# Designing a nanobody against a viral A-type inclusion protein

The target is the viral A-type inclusion protein from Gilvibacter, or possibly one domain of it.

Target sequence: MNLRHFLSVIVASLALLSCQNEMEAVVAVHDELMPKMTTISRLQEQLSESLPDSIRSEKQQAVIDELEAANDAMMDWMQDFGTAFDFEEINKGKPLTAAKQDSLKKYALSVQALKTQMLAAIANGQKAFETLKQNR

Starting nanobody, numbered sequentially along the chain: EVQLVESGGGLVQAGGSLRLSCAASGSISSVKMMGWYRQAPGKQRVVVASIDSDGDTAYSNSVKGRFTISRDNAKNTVYLQMNSLKPEDTAVYYCWLVIPRARFYWGQGTQVTVSS

Computed backbone of the complex, before any changes:
Amino acid sequence: MNLRHFLSVIVASLALLSCQNEMEAVVAVHDELMPKMTTISRLQEQLSESLPDSIRSEKQQAVIDELEAANDAMMDWMQDFGTAFDFEEINKGKPLTAAKQDSLKKYALSVQALKTQMLAAIANGQKAFETLKQNR
Amino acid sequence: EVQLVESGGGLVQAGGSLRLSCAASGSISSVKMMGWYRQAPGKQRVVVASIDSDGDTAYSNSVKGRFTISRDNAKNTVYLQMNSLKPEDTAVYYCWLVIPRARFYWGQGTQVTVSS
Repeated sequence: MNLRHFLSVIVASLALLSCQNEMEAVVAVHDELMPKMTTISRLQEQLSESLPDSIRSEKQQAVIDELEAANDAMMDWMQDFGTAFDFEEINKGKPLTAAKQDSLKKYALSVQALKTQMLAAIANGQKAFETLKQNR
Repeated sequence: EVQLVESGGGLVQAGGSLRLSCAASGSISSVKMMGWYRQAPGKQRVVVASIDSDGDTAYSNSVKGRFTISRDNAKNTVYLQMNSLKPEDTAVYYCWLVIPRARFYWGQGTQVTVSS
């Protein structure tokens, strides 16, 4: 084995480890967000029950709509992600092509945007619901 | 690998009832949440109902009081009892489930058509 072959094997091995680490980071953020879907659904339900359509302000409707949009975004993200990568790439460390590595970088950004959206919707929903509980 | 098979859809008159079933098969290590969404042609998907591993349910405002989600944990099966159906409930209904590691699965869908 000459030095050029040895260096090529090392570089290829490091690239595979980088892909596996980035996939794990994306999956970890998503899995952190997954139980928040229930939180969002419960807030949306509680606000909708407390604020029948006929008496809701536009601001209160926007909070309810934001909660729905956050869960829809999570569902869309999961569907897109599961279409973009196969089971073995997500779960068993199967190497990614260069094109799929580029796609993974996009999902790393979009999962952070999703986190921001979901956390903001929850915060706004919690604030709206706590205001209703105090005025009850 | 998980497969979801919906059944129980069909044509029904307004005011009628249907019961949808969704059986999960394959290797399931942990199911955290299951549910139903529906999609009419050219429209955005709408999550109809969900049930988590603790049995806590949530419903969209449009179906609350008319639809009931339930699950049989031993069979990994989720049900949607749909009562007082309206023409607006006409859609393809999809079962879905979520497992850790961003694993989201959905079935082929079952058509529900409510005639006026």

All structures and changes in binding described here are computed predictions, and none has been checked by measurement.

## 1. A58->Y, F104->Y and Y105->W

What happens when three binder side chains grow? A58 rests against target S41, F104 packs against target M75, M78 and Q79, and Y105 grazes target F87.

The mutant ranks far worse than the starting design, which remains the parent, the base for further mutations. It has no reliable pose, so contacts cannot show which mutation is responsible.

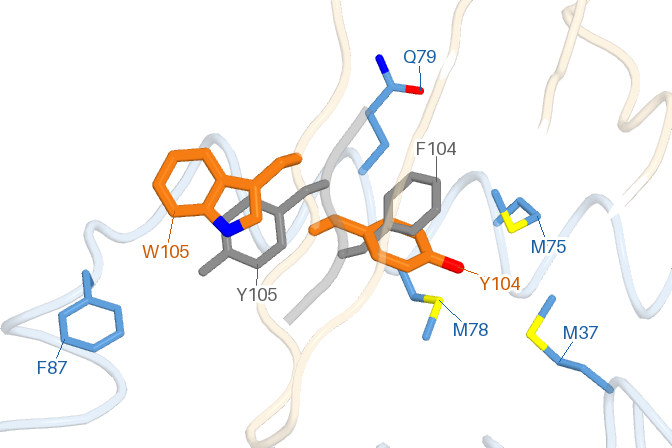
F104->Y and Y105->W near target M75, M78, Q79 and F87, with old side chains gray, new ones orange and target residues blue. Here and below, any dashes link polar atoms that lie close in one sampled model; the discussion ignores those that don't recur across predictions.

## 2. D52->W and P100->H

Can aromatic rings make more of two light contacts? Binder D52 brushes target T38, while P100 just reaches target D31 and M34.

The predicted loss is large, and the nanobody cannot be placed with confidence. One or both rings may be too bulky for the space.

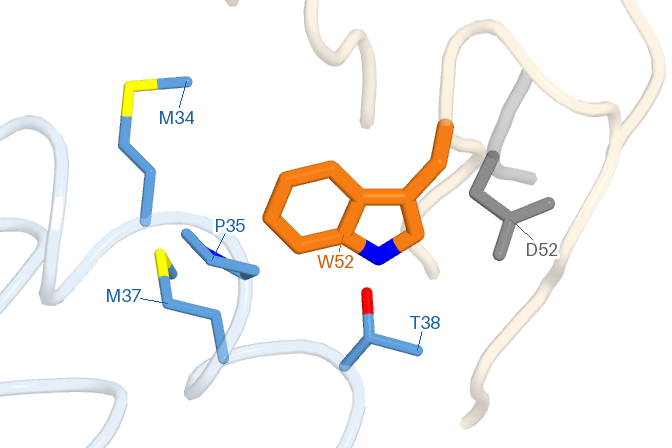
D52->W beside target M34, P35, M37 and T38.

## 3. K32->G, D56->T and A58->D

What if a lysine is removed and a negative charge moves along CDR2? Binder K32 lies against target M34, D56 forms a salt bridge with target R42, and A58 meets target S41.

Predicted affinity falls. The pose shifts, and D58 takes over the bridge to R42 while touching target T38. G32 and T56 make no steady contact, and binder R45 loses its hydrogen bond to target Q79. The relocated bridge apparently cannot offset these losses.

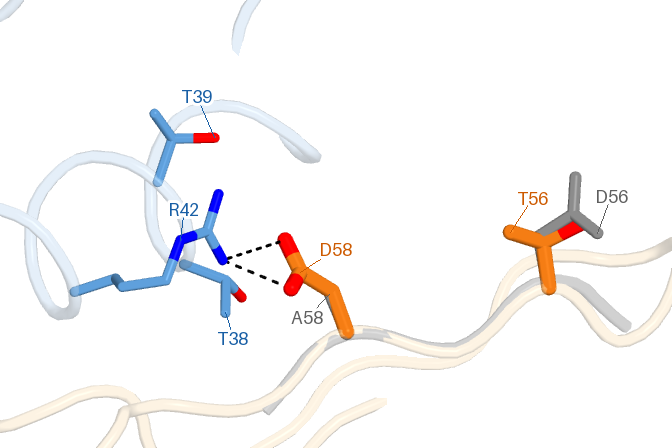
A58->D and D56->T near target T38, T39 and R42, with the old binder laid onto the new pose.

## 4. Y59->L, P100->W and A102->N

How do two CDR3 mutations fare alongside one in CDR2? Binder Y59 grazes target E45, and P100 grazes target D31 and M34. A102 sits against target H30 and F81, with a backbone hydrogen bond to D31.

The modelled interface deteriorates sharply, leaving no dependable pose. Asparagine may crowd the site that alanine fills, although the other mutations could also be responsible.

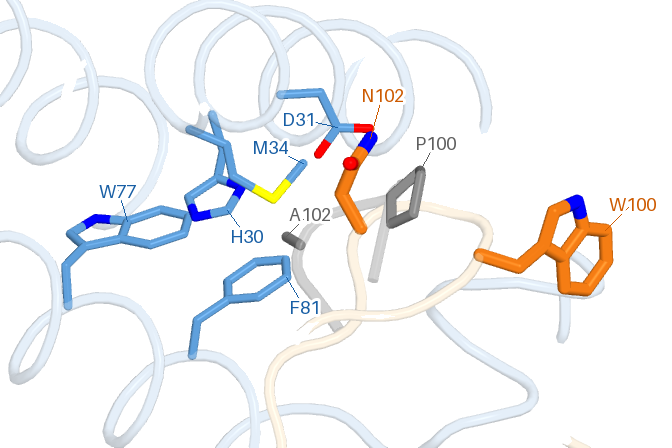
A102->N and P100->W laid onto the parent's pose, near target H30, D31, M34 and F81.

## 5. A58->S and W96->M

What comes of adding a hydroxyl and exchanging a ring for a flexible chain? Binder A58 contacts target S41, and W96 lies against target M75.

This mutant ranks far worse, with no pose firm enough to interpret. Losing tryptophan's broad nonpolar face is a plausible cause, but it cannot be separated from the effect of the serine.

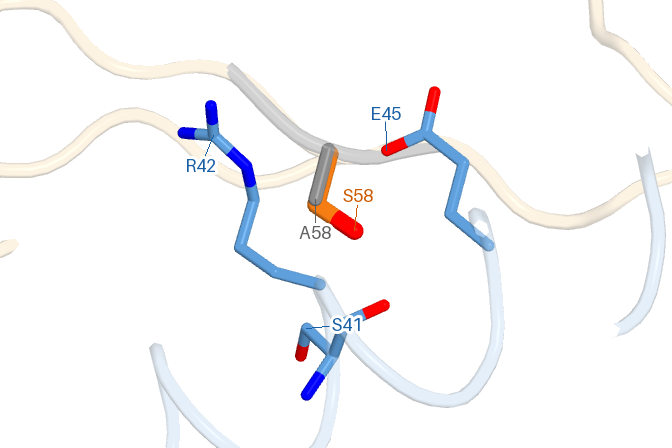
A58->S laid onto the parent's pose, near target S41, R42 and E45.

## 6. T57->I, A58->V and R103->L

Do branched nonpolar side chains suit these positions? Binder T57 skims target R42 and E45, A58 meets target S41, and R103 leans on target F87.

The result is a predicted gain, and this mutant becomes the parent. I57 makes a backbone hydrogen bond to R42, V58 keeps the S41 contact, and L103 reaches target I90 as well as F87. Binder D52 gains a hydrogen bond to target T38, though D56 loses its salt bridge. Leucine probably suits its nonpolar neighbours better than arginine does, but the credit belongs to the three mutations together.

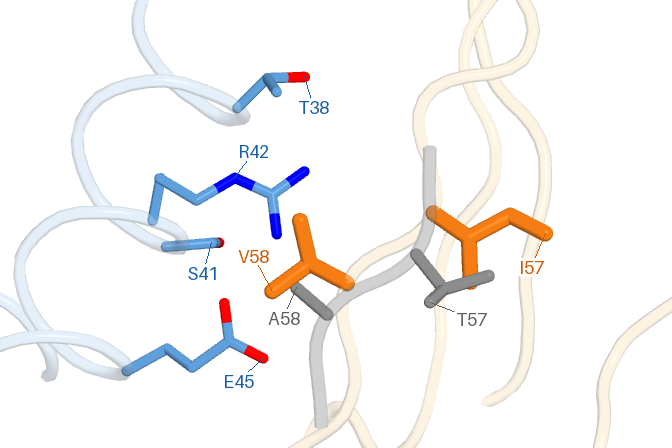
A58->V and T57->I beside target T38, S41, R42 and E45.

## 7. R101->Y

Can tyrosine stand in for binder R101? The arginine forms a salt bridge with target E24 and packs against target V27 and I90. It also hydrogen-bonds to the I90 backbone and, through its own backbone, to target D31.

Predicted affinity falls steeply. Y101 touches target V27 and N91 but makes none of those polar links, and binder I57 and A102 lose backbone hydrogen bonds too. The site appears to need arginine's charge and reach.

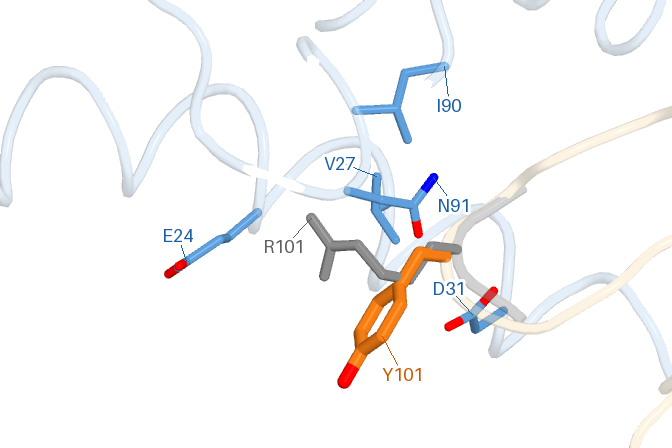
R101->Y among target E24, V27, D31, I90 and N91.

## 8. V58->I, Y59->R and Y105->W

What do extra bulk and a new positive charge do? Binder V58 rests on target S41, while Y59 and Y105 lightly touch target E45 and F87, respectively.

They bring a large predicted loss. Arginine might have paired with E45, but no trustworthy pose emerges, and the cause stays unresolved.

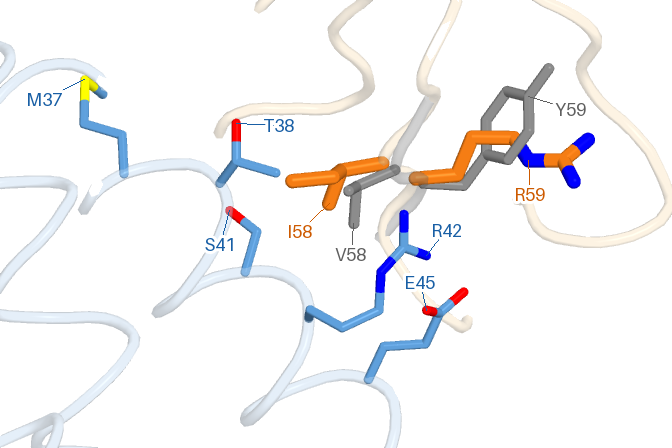
V58->I and Y59->R laid onto the parent's pose, near target S41, R42 and E45.

## 9. D56->T

Does the charge on binder D56 matter when it only brushes target T38 and R42 in this parent?

The mutant ranks far worse. T56 makes only glancing contacts. Binder D54 picks up a salt bridge with R42, but I57 loses its hydrogen bond there and M33 leaves target M34. An acid at position 56 may help hold CDR2 in place near the positive R42.

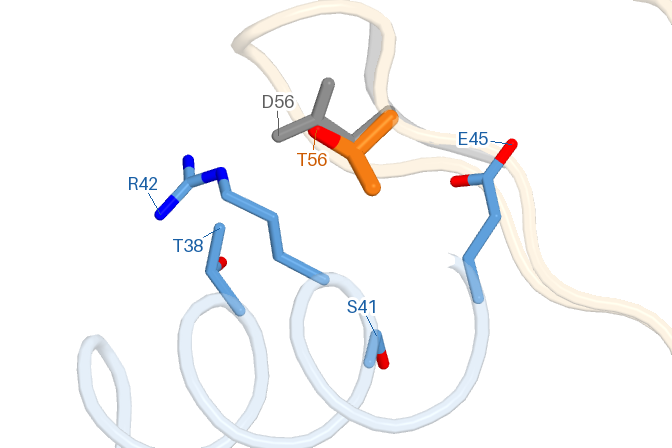
D56->T near target T38, S41, R42 and E45, with the old binder laid onto the new pose.

## 10. Y59->S and R101->M

How does a long neutral chain at 101 fare with a smaller residue at 59? Binder Y59 skims target E45, and R101 engages target E24, V27, D31 and I90.

The modelled interface deteriorates greatly. S59 still skims E45, whereas M101 keeps only faint contacts and no salt bridge. Given mutant 7, the missing arginine is the likelier cause.

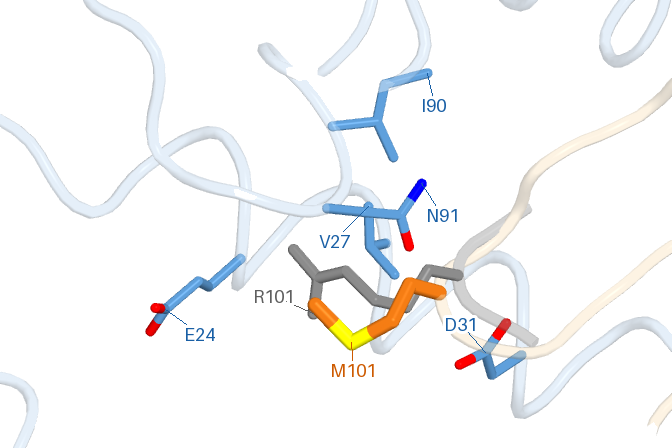
R101->M among target E24, V27, D31, I90 and N91.

## 11. L103->Y

Would an aromatic ring suit the spot where binder L103 meets target F87 and I90?

A large predicted loss follows. Y103 keeps both contacts, adds target G82 and D86, and hydrogen-bonds to the G82 backbone. However, binder D52, I57 and R101 lose their hydrogen bonds to target T38, R42 and D31, respectively. The ring seems to gain local contacts at the expense of the wider fit.

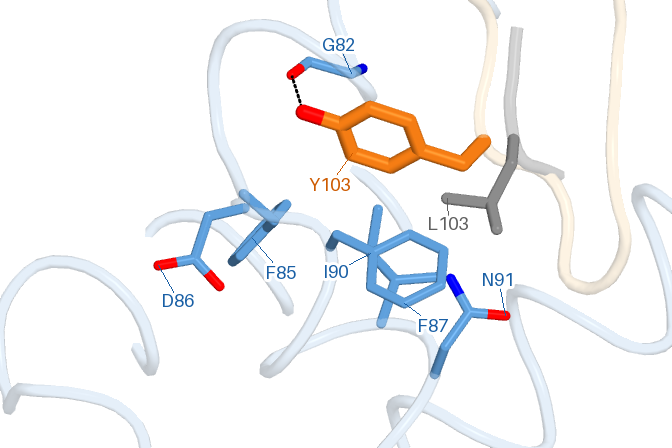
L103->Y beside target G82, D86, F87 and I90.

## 12. M33->F

Can phenylalanine replace binder M33, which nestles against target M34 and M37?

Predicted affinity falls a long way. F33 only grazes target M37 and T38, and the same hydrogen bonds disappear as in mutant 11. Flexible methionine probably adapts to this surface in a way that a rigid ring cannot.

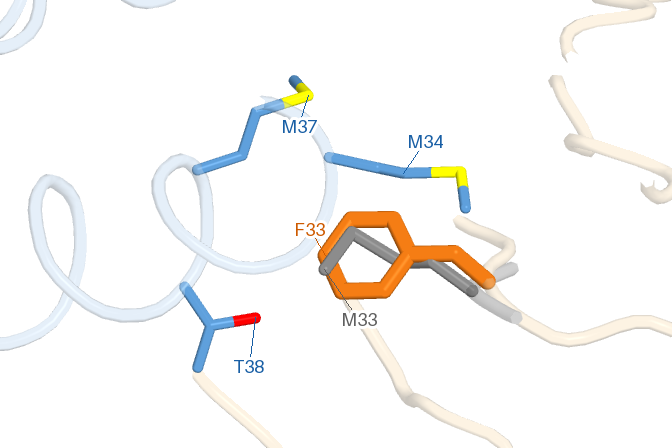
M33->F beside target M34, M37 and T38.

## 13. D56->E and I99->L

What do two conservative mutations change? Binder D56 lightly touches target T38 and R42, and I99 has no consistent contact with the target.

The modelled interface improves, and both mutations pass into the new parent. E56 forms a salt bridge with R42, binder D52 now packs against T38, and L99 still lacks a steady contact. Glutamate's extra reach is a likely explanation, though an indirect effect of L99 remains possible.

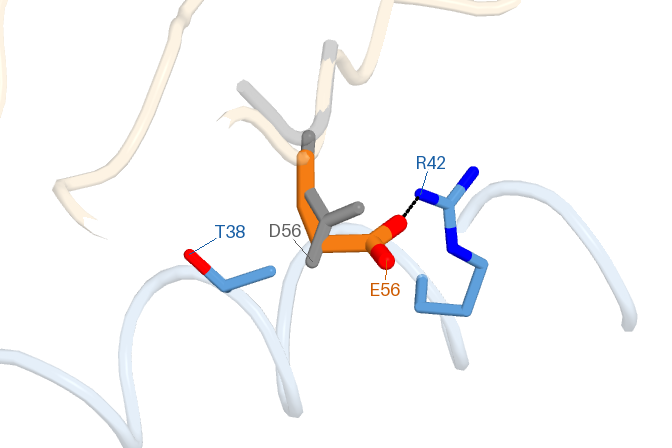
D56->E beside target T38 and R42.

## 14. V98->Y and A102->K

Is there room for larger residues in CDR3? Binder V98 contacts target M34 and M78, while A102 touches target H30 and F81 and bonds through its backbone to target D31.

The mutant ranks far worse and has no reliable placement. Crowding is a reasonable guess, since both mutations put large, more polar groups where small nonpolar ones fit.

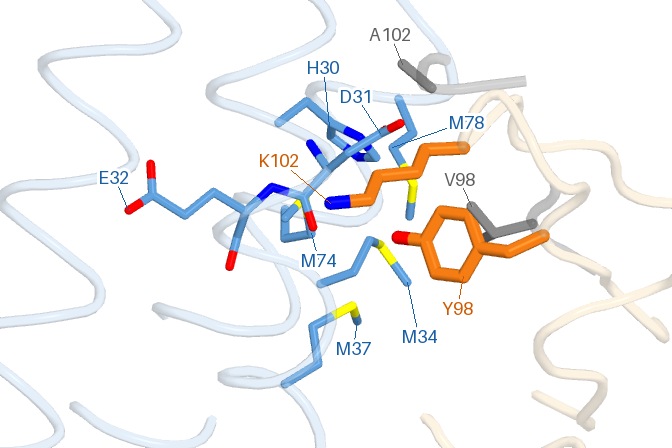
A102->K and V98->Y laid onto the parent's pose, near target H30, D31, M34 and M78.

## 15. D52->A, R101->L and Y105->L

What if three polar side chains become nonpolar? Binder D52 hydrogen-bonds to target T38, R101 engages target E24, V27, D31 and I90, and Y105 brushes target F87.

The predicted loss is severe. A52 touches T38 without the hydrogen bond, L101 packs only against target N91, and L105 has no lasting contact. This fits a need for arginine at 101, although the other mutations may contribute.

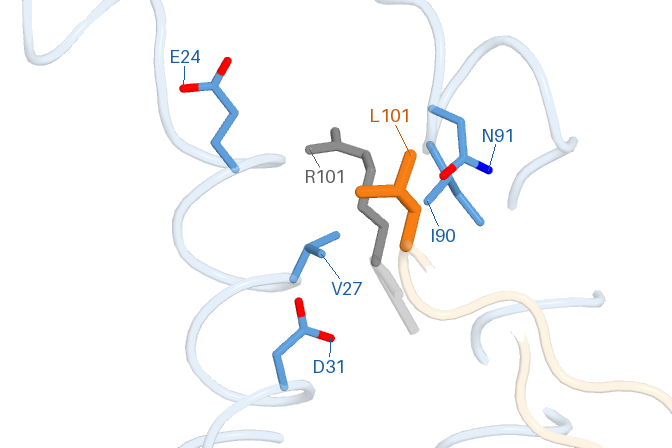
R101->L among target E24, V27, D31, I90 and N91.

## 16. K32->M

How does methionine compare with binder K32, which only skims target M34 in this parent?

Predicted affinity rises, making this mutant the parent. M32 packs against target D31 and M34, although binder R45 loses a hydrogen bond to the backbone of target D72. An uncharged chain of similar length probably settles more readily against the target's methionine.

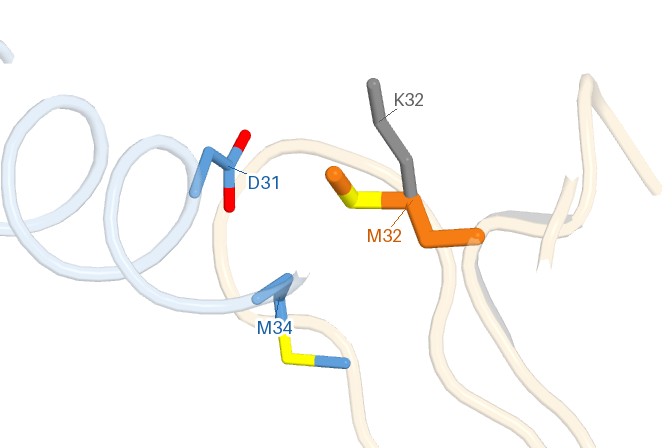
K32->M beside target D31 and M34.

## 17. V58->Y and P100->Y

What do two tyrosines offer where binder V58 meets target S41 and P100 grazes target D31?

The modelled interface deteriorates markedly. Y58 keeps the S41 contact, Y100 packs against D31, and some hydrogen bonds form elsewhere. Yet binder I57 loses its bond to target R42, and R101 stops packing against target I90. The rings may displace their neighbours, but these mixed changes only partly explain so large a loss.

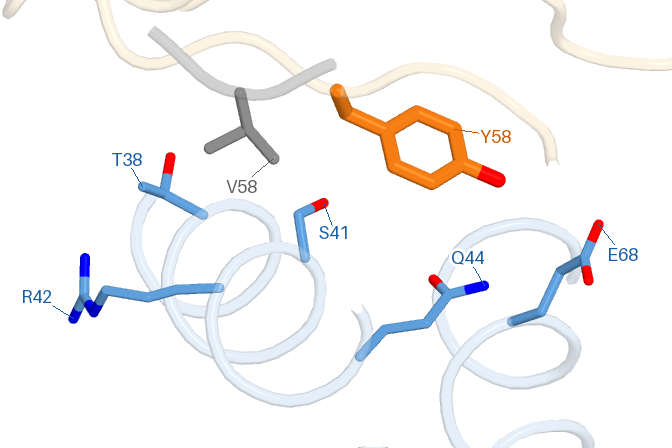
V58->Y near target T38, S41, R42, Q44 and E68.

## 18. F104->D

Can an acid take the place of binder F104, which lies across target M75, M78 and Q79?

This mutant ranks worse. D104 hydrogen-bonds to target H30 and still touches M78, but gives up M75 and Q79, while binder V98 loses its M78 contact. The new bond apparently cannot replace a ring covering a methionine-rich patch.

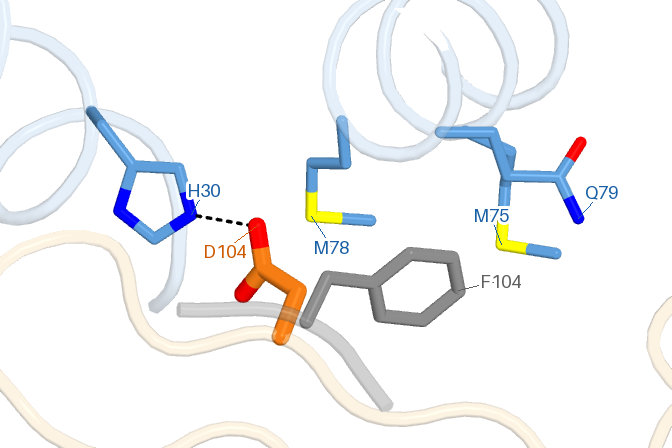
F104->D beside target H30, M75, M78 and Q79.

## What the predictions favor

The best design is mutant 16, which ranks far better than the start and has a confidently modelled interface. It carries K32->M, D56->E, T57->I, A58->V, I99->L and R103->L.

Final sequence: EVQLVESGGGLVQAGGSLRLSCAASGSISSVMMMGWYRQAPGKQRVVVASIDSDGEIVYSNSVKGRFTISRDNAKNTVYLQMNSLKPEDTAVYYCWLVLPRALFYWGQGTQVTVSS

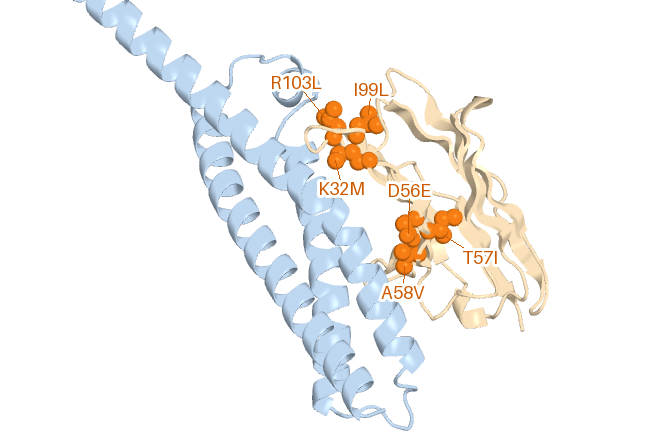
The whole final complex, with the target pale blue, the binder pale orange and side chains that differ from the start as orange spheres.

The predictions favor closely fitting nonpolar side chains over this target's methionine-rich helices. These include flexible methionines at binder 32 and 33 against target M34, and W96, V98 and F104 over target M75 and M78. Nearby, the best design has a small alanine at 102 and a leucine at 103 against target F87 and I90.

Around this core, they favor complementary charges: arginine at binder 101 for target E24, and an acid at 56, probably best as glutamate, for target R42. Binder I57 adds a backbone hydrogen bond and V58 a compact contact with target S41, though neither was tested alone. Framework R45 and K64, never mutated, form salt bridges with target D76 and with target E45 and E49, respectively.

Single mutations argue against replacing binder R101, removing the acid at 56, placing rings at 33 or 103, or putting an acid at 104. Bulkier residues at 52, 98, 100 and 102, or anything larger than valine at 58, also accompany predicted losses, but only in combinations. Added contacts are no guarantee of a predicted gain, especially when existing hydrogen bonds give way.